The target is bacterial thioredoxin: MMQAISETDFDEMLHRSEGLVLVDFWADWCGPCSSVGPVLEELAPSYEGQVDFYKVDADKNQQLMRAFGVKSIPTVLLLKPREGGADVVGQLVGSSPMPTYRALIERALNPPPTLMQRFLGLFGSRS

The starting binder is a nanobody, numbered sequentially along its chain: EVQLVESGGGLVQAGGSLRLSCVASGIDLKKQTLAWYRQPPGNERDWVATILKLGPIHADSVKGRFTVSRDNAKNTLYLQMNSLEPEDTATYYCWDYETDIWGQGTLVTVSS

Folding the sequences together gives this model.
């Protein structure tokens, strides 16, 4: 279920969010954008309680696009709210098939270990 | 009148650190959303970091190396840049979301 969000609501939405936040930047004139919305709507139920899905009309929210460095549409941002801010934990520019959006979300929910974490885990398992 | 004035740029060796300042006048930065952008020579402006009312957000390319912050008492936005690389060479601009005003920029040159 994708709710529209705007410049005036964005900060409070991040404050309220308990999980990841996915934002779809779109506009009516954007042909490829028309394929992204339906894909995200189909995907959203699988992540209820884990990811909140929003859409932002790029024509009405230009300064919000600039605040996140979004230069073109469609663009999907994935944000992880945290105490004292949020992290950008994923981004896709352009339209993509559902497996690509699913992979983006899954990577953010289950991030790969850092190189150091892998190194320490590998040595530990060999002991 | 609203003005943003960047400072703190200069020449620095790779691996070094630098702190940029953006001093605001005519607005109170306390509740503003502010951003740093950079423009490498011959290229477009690229987003670096934004400080929302609730806290900072950084671009992936600078995450872990750069930190945006503000000092409300001094009405100043900062960008702490660590582990600088030659690719970080650019003119750095601050930008205020609510007024859509840009500063004049401060040049950072990172030598190898």
């Amino acid at each position: 279920m994708m709710q529209a969000i705007s410049e005036t609501d964005f900060d409070e939405m991040l404050h309220r969010s308990e999980g990841l936040v996915l934002v779809d930047f779109w506009a009516d004139w954007c042909g490829p954008c028309s394929s992204v919305g339906p894909v995200l709507e189909e995907l959203a139920p699988s992540y209820e309680g884990q990811v909140d899905f929003y859409k932002v009309d790029a024509d009405k929210n230009q300064q919000l696009m600039r605040a996140f460095g979004v230069k073109s549409i469609p663009t999907v941002l994935l944000l992880k709210p945290r105490e004292g801010g949020a992290d950008v934990v994923g981004q896709l520019v352009g339209s993509s098939p559902m497996p690509t959006y699913r992979a983006l979300i899954e990577r953010a929910l289950n991030p790969p270990p850092t190189l150091m974490q892998r190194f320490l885990g590998l040595f530990g398992s060999r002991s | 009148e609203v003005q943003l004035v960047e400072s703190g740029g200069g020449l620095v060796q790779a691996g070094g650190s630098l702190r940029l300042s953006c001093v605001a006048s005519g607005i109170d930065l306390k509740k503003q959303t502010l951003a740093w952008y950079r423009q490498p020579p011959g290229n477009e402006r690229d987003w670096v970091a934004t400080i929302l009312k609730l806290g900072p957000i950084h671009a992936d390319s600078v995450k872990g190396r750069f930190t945006v912050s503000r000092d409300n008492a001094k009405n100043t936005l900062y960008l702490q840049m660590n582990s600088l690389e030659p690719e970080d060479t650019a003119t750095y601009y601050c930008w205020d979301y609510e007024t859509d005003i840009w500063g004049q920029g401060t040049l950072v040159t990172v030598s190898s």

All structures and binding outcomes here are computational predictions, and none has been measured.

## Position 57 in CDR2

The binder's I57 rests against the target's F68, A86 and V88. Would I57→M hurt binding? Yes, it is predicted to hurt badly, and the variant finds no reliable pose. Methionine is also hydrophobic, but its longer, flexible chain may fit this patch less well than a branched one. The starting design remains the parent, the design on which the next variant is built.

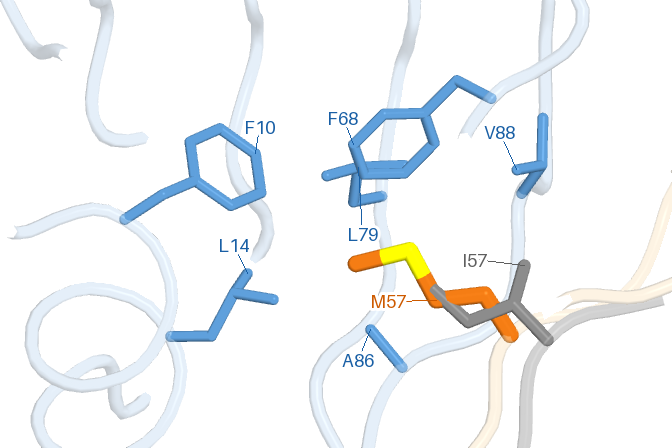
I57→M near the target's F68, A86 and V88, with the old side chain gray, the new one orange and target residues blue. In every panel, a dashed line is a polar contact in that particular model; the text goes by what most predictions agree on, which may be fewer bonds.

## Position 97 in CDR3

The binder's Y97 lies across the target's E7, Q63, L64 and A67. Is binding impaired by Y97→G? No, predicted binding is about the same. Glycine only grazes Q63, but the binder's W47 and L52 pick up contacts, which may compensate for the missing ring. The parent keeps its tyrosine.

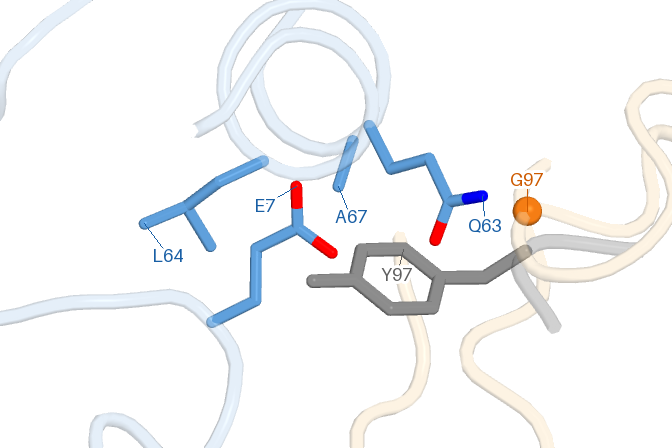
Y97→G beside the target's E7, Q63, L64 and A67.

## Position 54 in CDR2

The binder's L54 touches the target's L14 and H15 and forms a backbone hydrogen bond with G85. What is the verdict on L54→Y? Favourable: predicted binding goes up. The tyrosine lies against the target's D11, E12 and H15, and the backbone at binder positions 53 and 54 now hydrogen bonds to D11. A flat ring probably suits this polar surface better than leucine does. This variant becomes the parent.

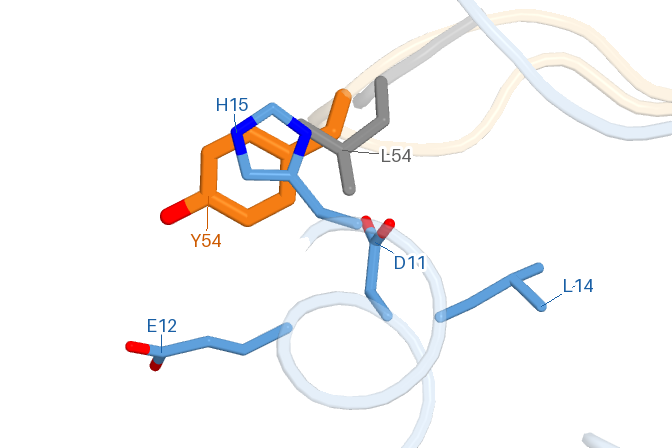
L54→Y among the target's D11, E12, L14 and H15.

## Positions 55 and 97

The binder's G55 brushes the target's G84 and G85, while Y97 hydrogen bonds to E7 and Q63 and touches A67. Do G55→D and Y97→T together help or harm? They harm predicted binding and are dropped.

The aspartate hydrogen bonds to the target's H15 but puts a negative charge near D11, also negative. The threonine trades the tyrosine's contacts for a backbone hydrogen bond to the target's R66. Charge repulsion is a plausible cause, though the paired replacements cannot be separated.

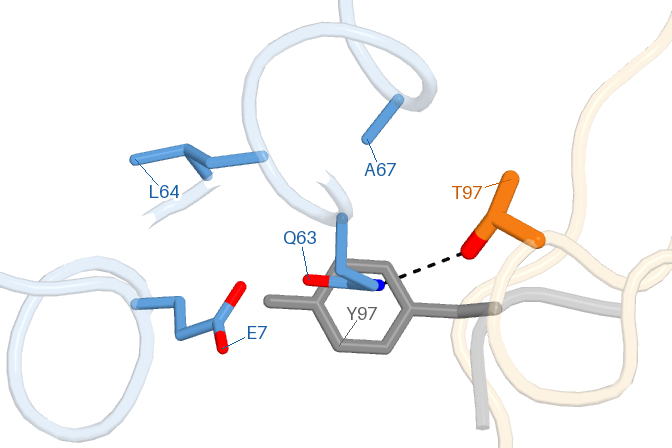
Y97→T beside the target's E7, Q63, L64 and A67.

## Position 53 in CDR2

The binder's K53 hydrogen bonds to the target's D11 through its backbone. Would K53→H hurt? Yes, binding is expected to weaken. Histidine makes only faint contact with D11. It is also mostly uncharged, so it may be less attracted to this acidic region, though that is a guess. Lysine stays.

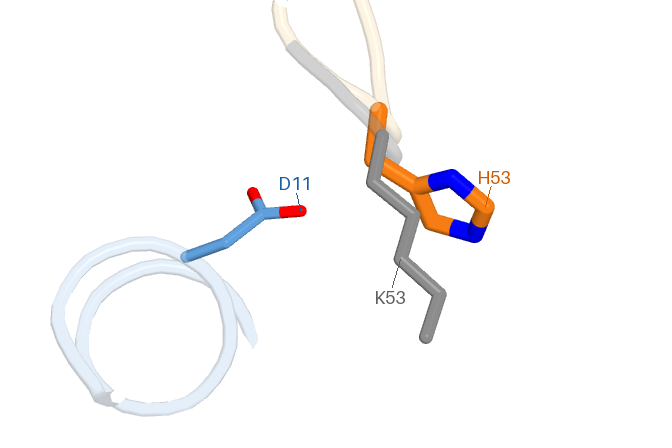
K53→H next to the target's D11.

## Positions 53 and 54

The binder's K53 and Y54 both make backbone hydrogen bonds to the target's D11, and the tyrosine also covers E12 and H15. Is binding impaired by K53→H with Y54→K? Yes, in the prediction it is, so the parent stands.

Both backbone bonds survive, and the new lysine touches the target's H15 and bonds to G85, but the ring's packing against D11 and E12 is gone. Since K53→H is unfavourable alone, the lysine's share of the loss is unclear.

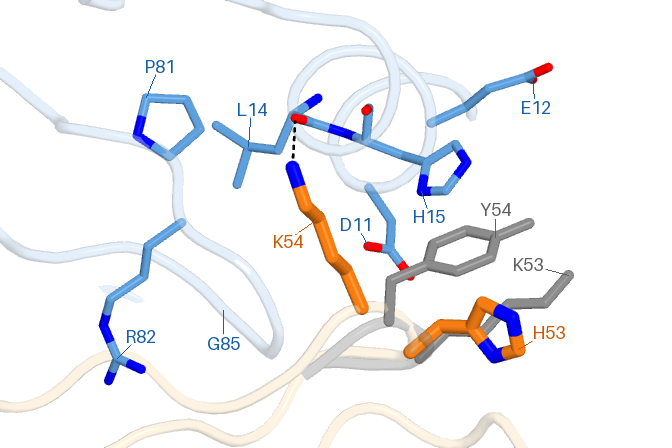
K53→H and Y54→K near the target's D11, E12, H15 and G85.

## Positions 52 and 95

The binder's L52, in CDR2, touches the target's D11, and W95, in CDR3, sits against Q63, R66 and A67. How should we judge L52→F with W95→F? Very unfavourably: predicted binding falls sharply, with no dependable pose. One side chain grows while the other shrinks, and either could upset the fit. Neither is carried forward.

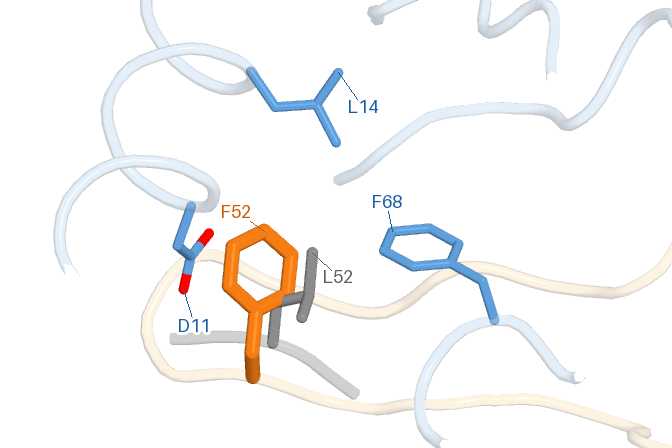
L52→F laid onto the parent's pose, near the target's D11, L14 and F68.

## Positions 50 and 97

The binder's T50, in CDR2, touches the target's A67 and hydrogen bonds to its backbone, while Y97 contacts E7, Q63 and A67. Do T50→I and Y97→G help or harm? They do great harm to predicted binding, leaving the pose uncertain, and are discarded.

Isoleucine lacks the hydroxyl that bonds to A67, which makes it a suspect. Y97→G was neutral earlier, but on a different parent, so it cannot be cleared.

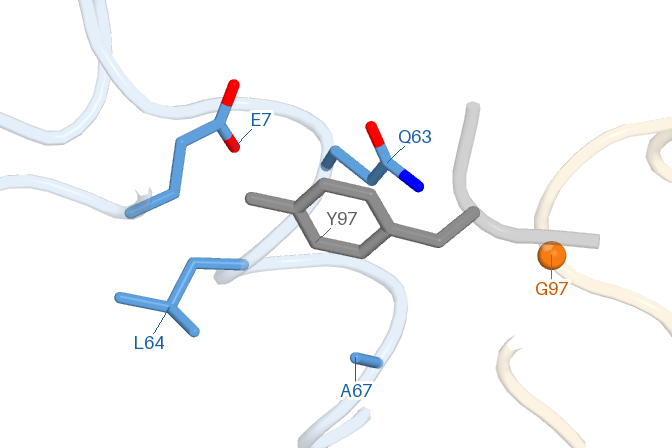
Y97→G shown with the target's E7, Q63, L64 and A67.

## Position 95 in CDR3

The binder's W95 spans the target's Q63, R66 and A67. Would W95→Y hurt? Yes, it is predicted to hurt severely, and the model cannot place the binder with confidence. Tryptophan's broad double ring may supply a surface that a single ring cannot, which could also account for the variant containing W95→F. Tryptophan stays.

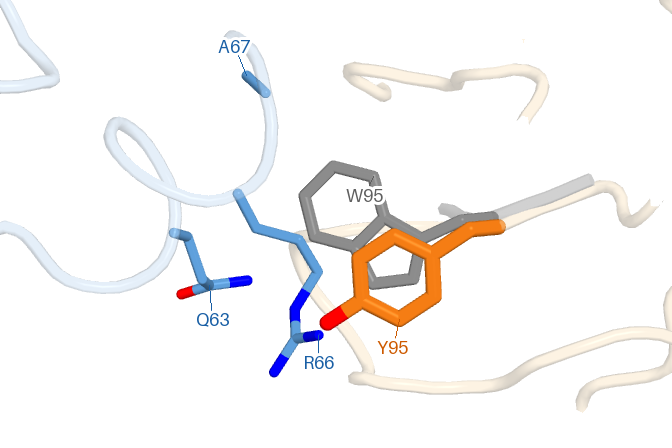
W95→Y laid onto the parent's pose, beside the target's Q63, R66 and A67.

## Positions 53 and 99

The binder's K53 has its backbone bond to the target's D11, while T99, in CDR3, makes no lasting contact. Is binding impaired by K53→R with T99→V? Yes, it is predicted to be, and the pair is dropped.

Arginine keeps the backbone bond and adds a salt bridge to D11, and valine stays clear of the target. These contacts do not explain the loss, and an extra salt bridge evidently guarantees nothing.

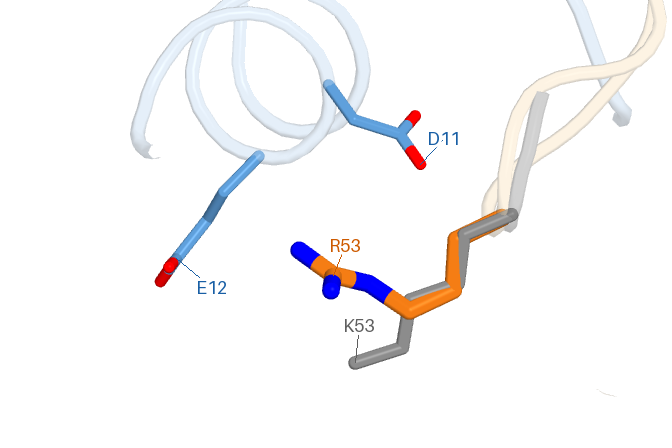
K53→R near the target's D11 and E12.

## The hydroxyl at position 54

The binder's Y54 covers the target's D11, E12 and H15, with a backbone bond to D11. What is the verdict on Y54→F? Neutral: predicted binding is essentially flat. Phenylalanine covers the same residues, although the backbone bond disappears. This suggests that the ring matters more than its hydroxyl. The parent keeps tyrosine.

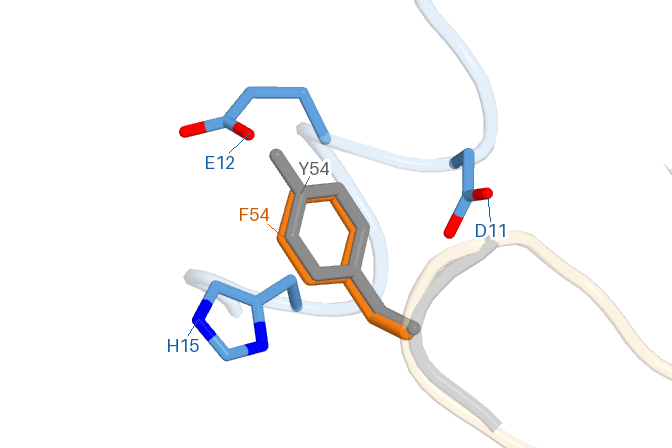
Y54→F against the target's D11, E12 and H15.

## Position 55 in CDR2

The binder's G55 only skims the target's G84 and G85. Does G55→S help or harm? It helps predicted binding a great deal, and this variant becomes the parent.

Serine hydrogen bonds to the target's D11 through both side chain and backbone. Elsewhere, the binder's L52 reaches the target's F10, P56 meets G84 and T33 bonds to E7, while Y54 leaves H15. A small, neutral hydrogen bond donor probably suits D11, where the aspartate tried earlier brought a like charge.

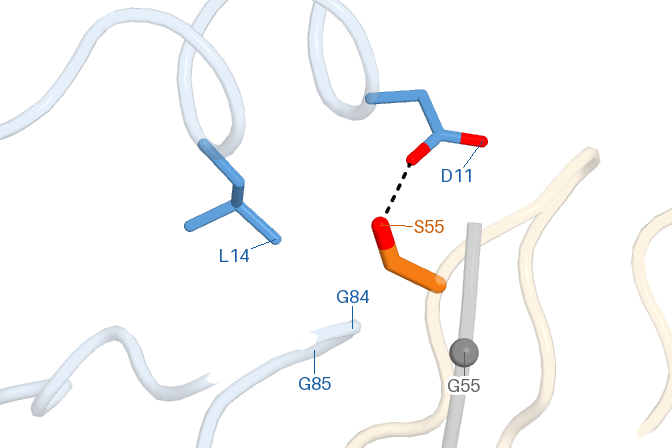
G55→S among the target's D11, L14, G84 and G85.

## Positions 52 and 57

The binder's L52 now touches the target's F10 and D11, and I57 touches L14, F68 and A86. Would L52→F with I57→L hurt? No, it should help, and the pair is carried into a new parent.

Phenylalanine reaches the target's E7, F10, Q63, L64 and A67, while leucine rests on A67, F68 and A86. The binder's T33 switches from E7 to Q63, and Y37 lets go of R66. Fuller coverage of this largely hydrophobic patch may explain the gain, though neither replacement can claim it alone. L52→F fared poorly alongside W95→F on an earlier parent, so context appears to matter.

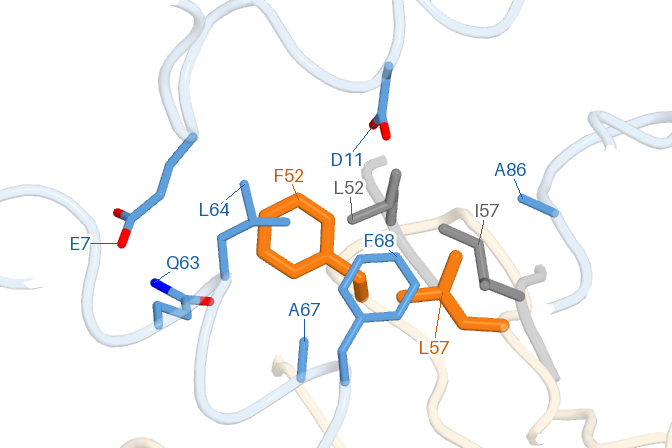
L52→F and I57→L near the target's E7, Q63, L64, A67, F68 and A86.

## Charge at position 52

The binder's F52 sits among the target's E7, F10, Q63, L64 and A67. Is binding impaired by F52→D? Yes, heavily, according to the prediction, and no trustworthy pose emerges. Aspartate would remove the ring and bring a negative charge onto hydrophobic surface near the target's acidic E7 and D11, both likely costs. The parent is unchanged.

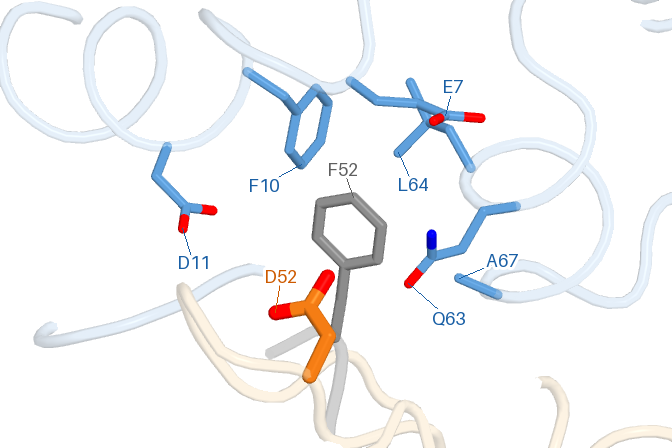
F52→D laid onto the parent's pose, near the target's E7, F10, D11, L64 and A67.

## Shape at position 52

The binder's F52 extends from the target's E7 and F10 to Q63, L64 and A67. How does F52→I rate? Unfavourably: predicted binding goes down. Isoleucine touches only the target's F10 and F68, and the binder's T33 moves back from Q63 to E7. Hydrophobicity alone seems insufficient, and the ring's reach probably matters too. Phenylalanine stays.

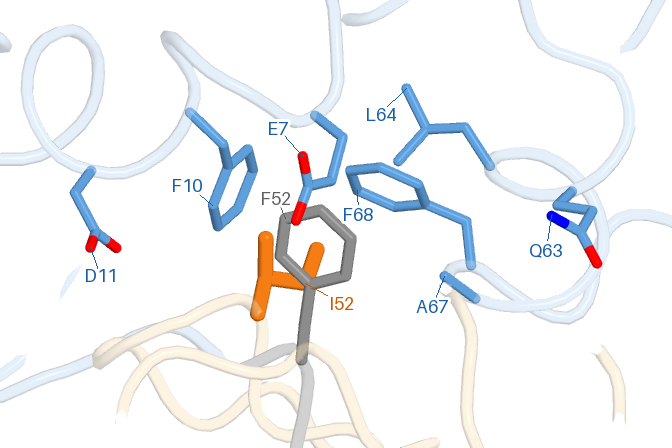
F52→I among the target's F10, Q63, L64, A67 and F68.

## Position 95 on the current parent

The binder's W95 now leans only on the target's R66. Does W95→Y help or harm here? It harms predicted binding, though less drastically than before, and is not kept. Tyrosine makes just glancing contact with R66, the binder's D100 loses its salt bridge to that arginine, and T33 loses the target's Q63. The larger ring may help hold R66 in place for its other partner.

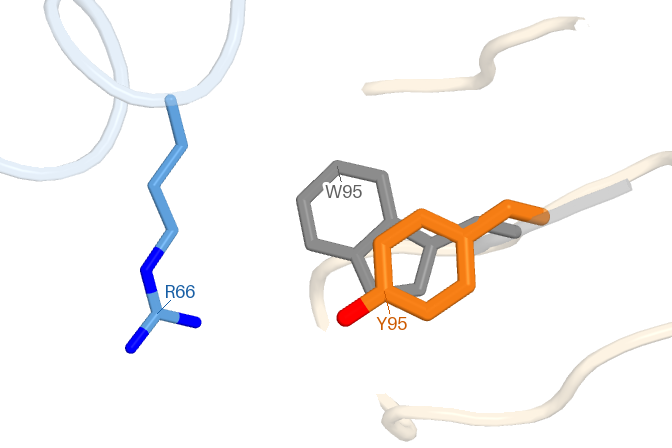
W95→Y beside the target's R66.

## Charge at position 57

The binder's L57 nestles against the target's A67, F68 and A86. Would L57→R hurt? Yes, it is predicted to hurt a lot, so leucine stays.

The pose shifts, with arginine touching the target's V88 and hydrogen bonding to Q91 and the backbone of F68. The binder's W47 loses its bond to the target's A67, and T33 loses Q63. A long, charged chain probably cannot settle into this hydrophobic patch.

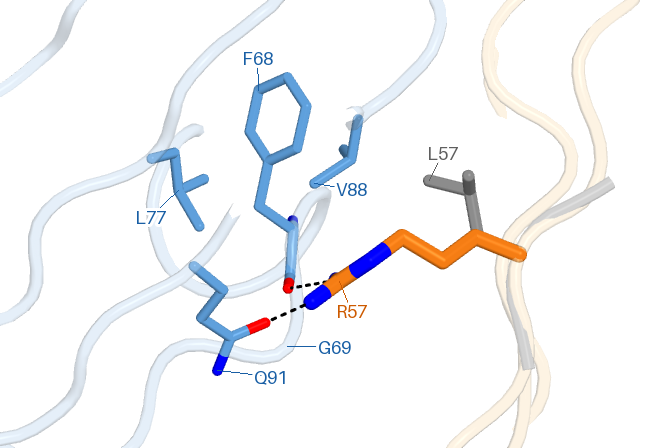
L57→R near the target's F68, V88 and Q91, with the parent laid onto the variant's pose.

## Positions 55 and 100

The binder's S55 hydrogen bonds to the target's D11 and the backbone of G84, while D100, in CDR3, forms a salt bridge with R66. Is binding impaired by S55→A with D100→P? Yes, the predicted loss is large, and the pose is unresolved. Alanine lacks the hydroxyl, and proline removes the charge and constrains the loop. Either could be responsible, and neither is kept.

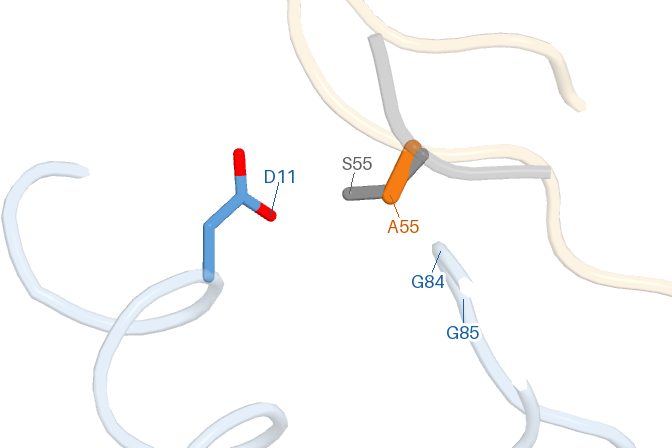
S55→A laid onto the parent's pose, beside the target's D11, G84 and G85.

## What this target wants

The best design overall carries L52→F, L54→Y, G55→S and I57→L, all in CDR2. It has a confidently modelled interface and is predicted to bind far better than the starting nanobody.

Its sequence is: EVQLVESGGGLVQAGGSLRLSCVASGIDLKKQTLAWYRQPPGNERDWVATIFKYSPLHADSVKGRFTVSRDNAKNTLYLQMNSLEPEDTATYYCWDYETDIWGQGTLVTVSS

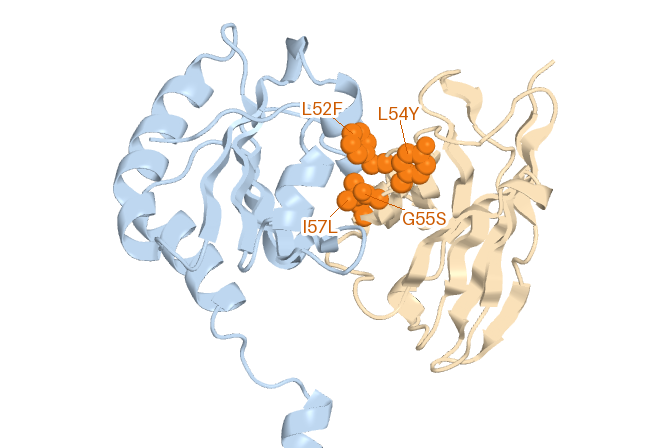
The final complex, with the target pale blue, the binder pale orange and the side chains that differ from the start as orange spheres.

The predictions favour a hydrophobic centre, with an aromatic ring at binder position 52 over the target's F10, L64 and A67, and a branched aliphatic chain at 57 against F68 and A86. Beside it, they favour serine at 55, a small neutral donor for the target's D11, and lysine at 53. An aromatic at 54 helped when introduced, although it has no steady contact in the final model.

They also favour tryptophan at binder position 95 against the target's R66, with D100 supplying a salt bridge. The binder's W47 and T50 hydrogen bond to the backbone of the target's A67, and its P56 and H58 pair with the target strand at A86 and V88. These contacts look worth preserving, though none was tested alone.

The predictions argue against aspartate or isoleucine at binder position 52, arginine or methionine at 57, histidine at 53 and a smaller ring at 95. More tentatively, they discourage placing a negative charge next to the target's D11.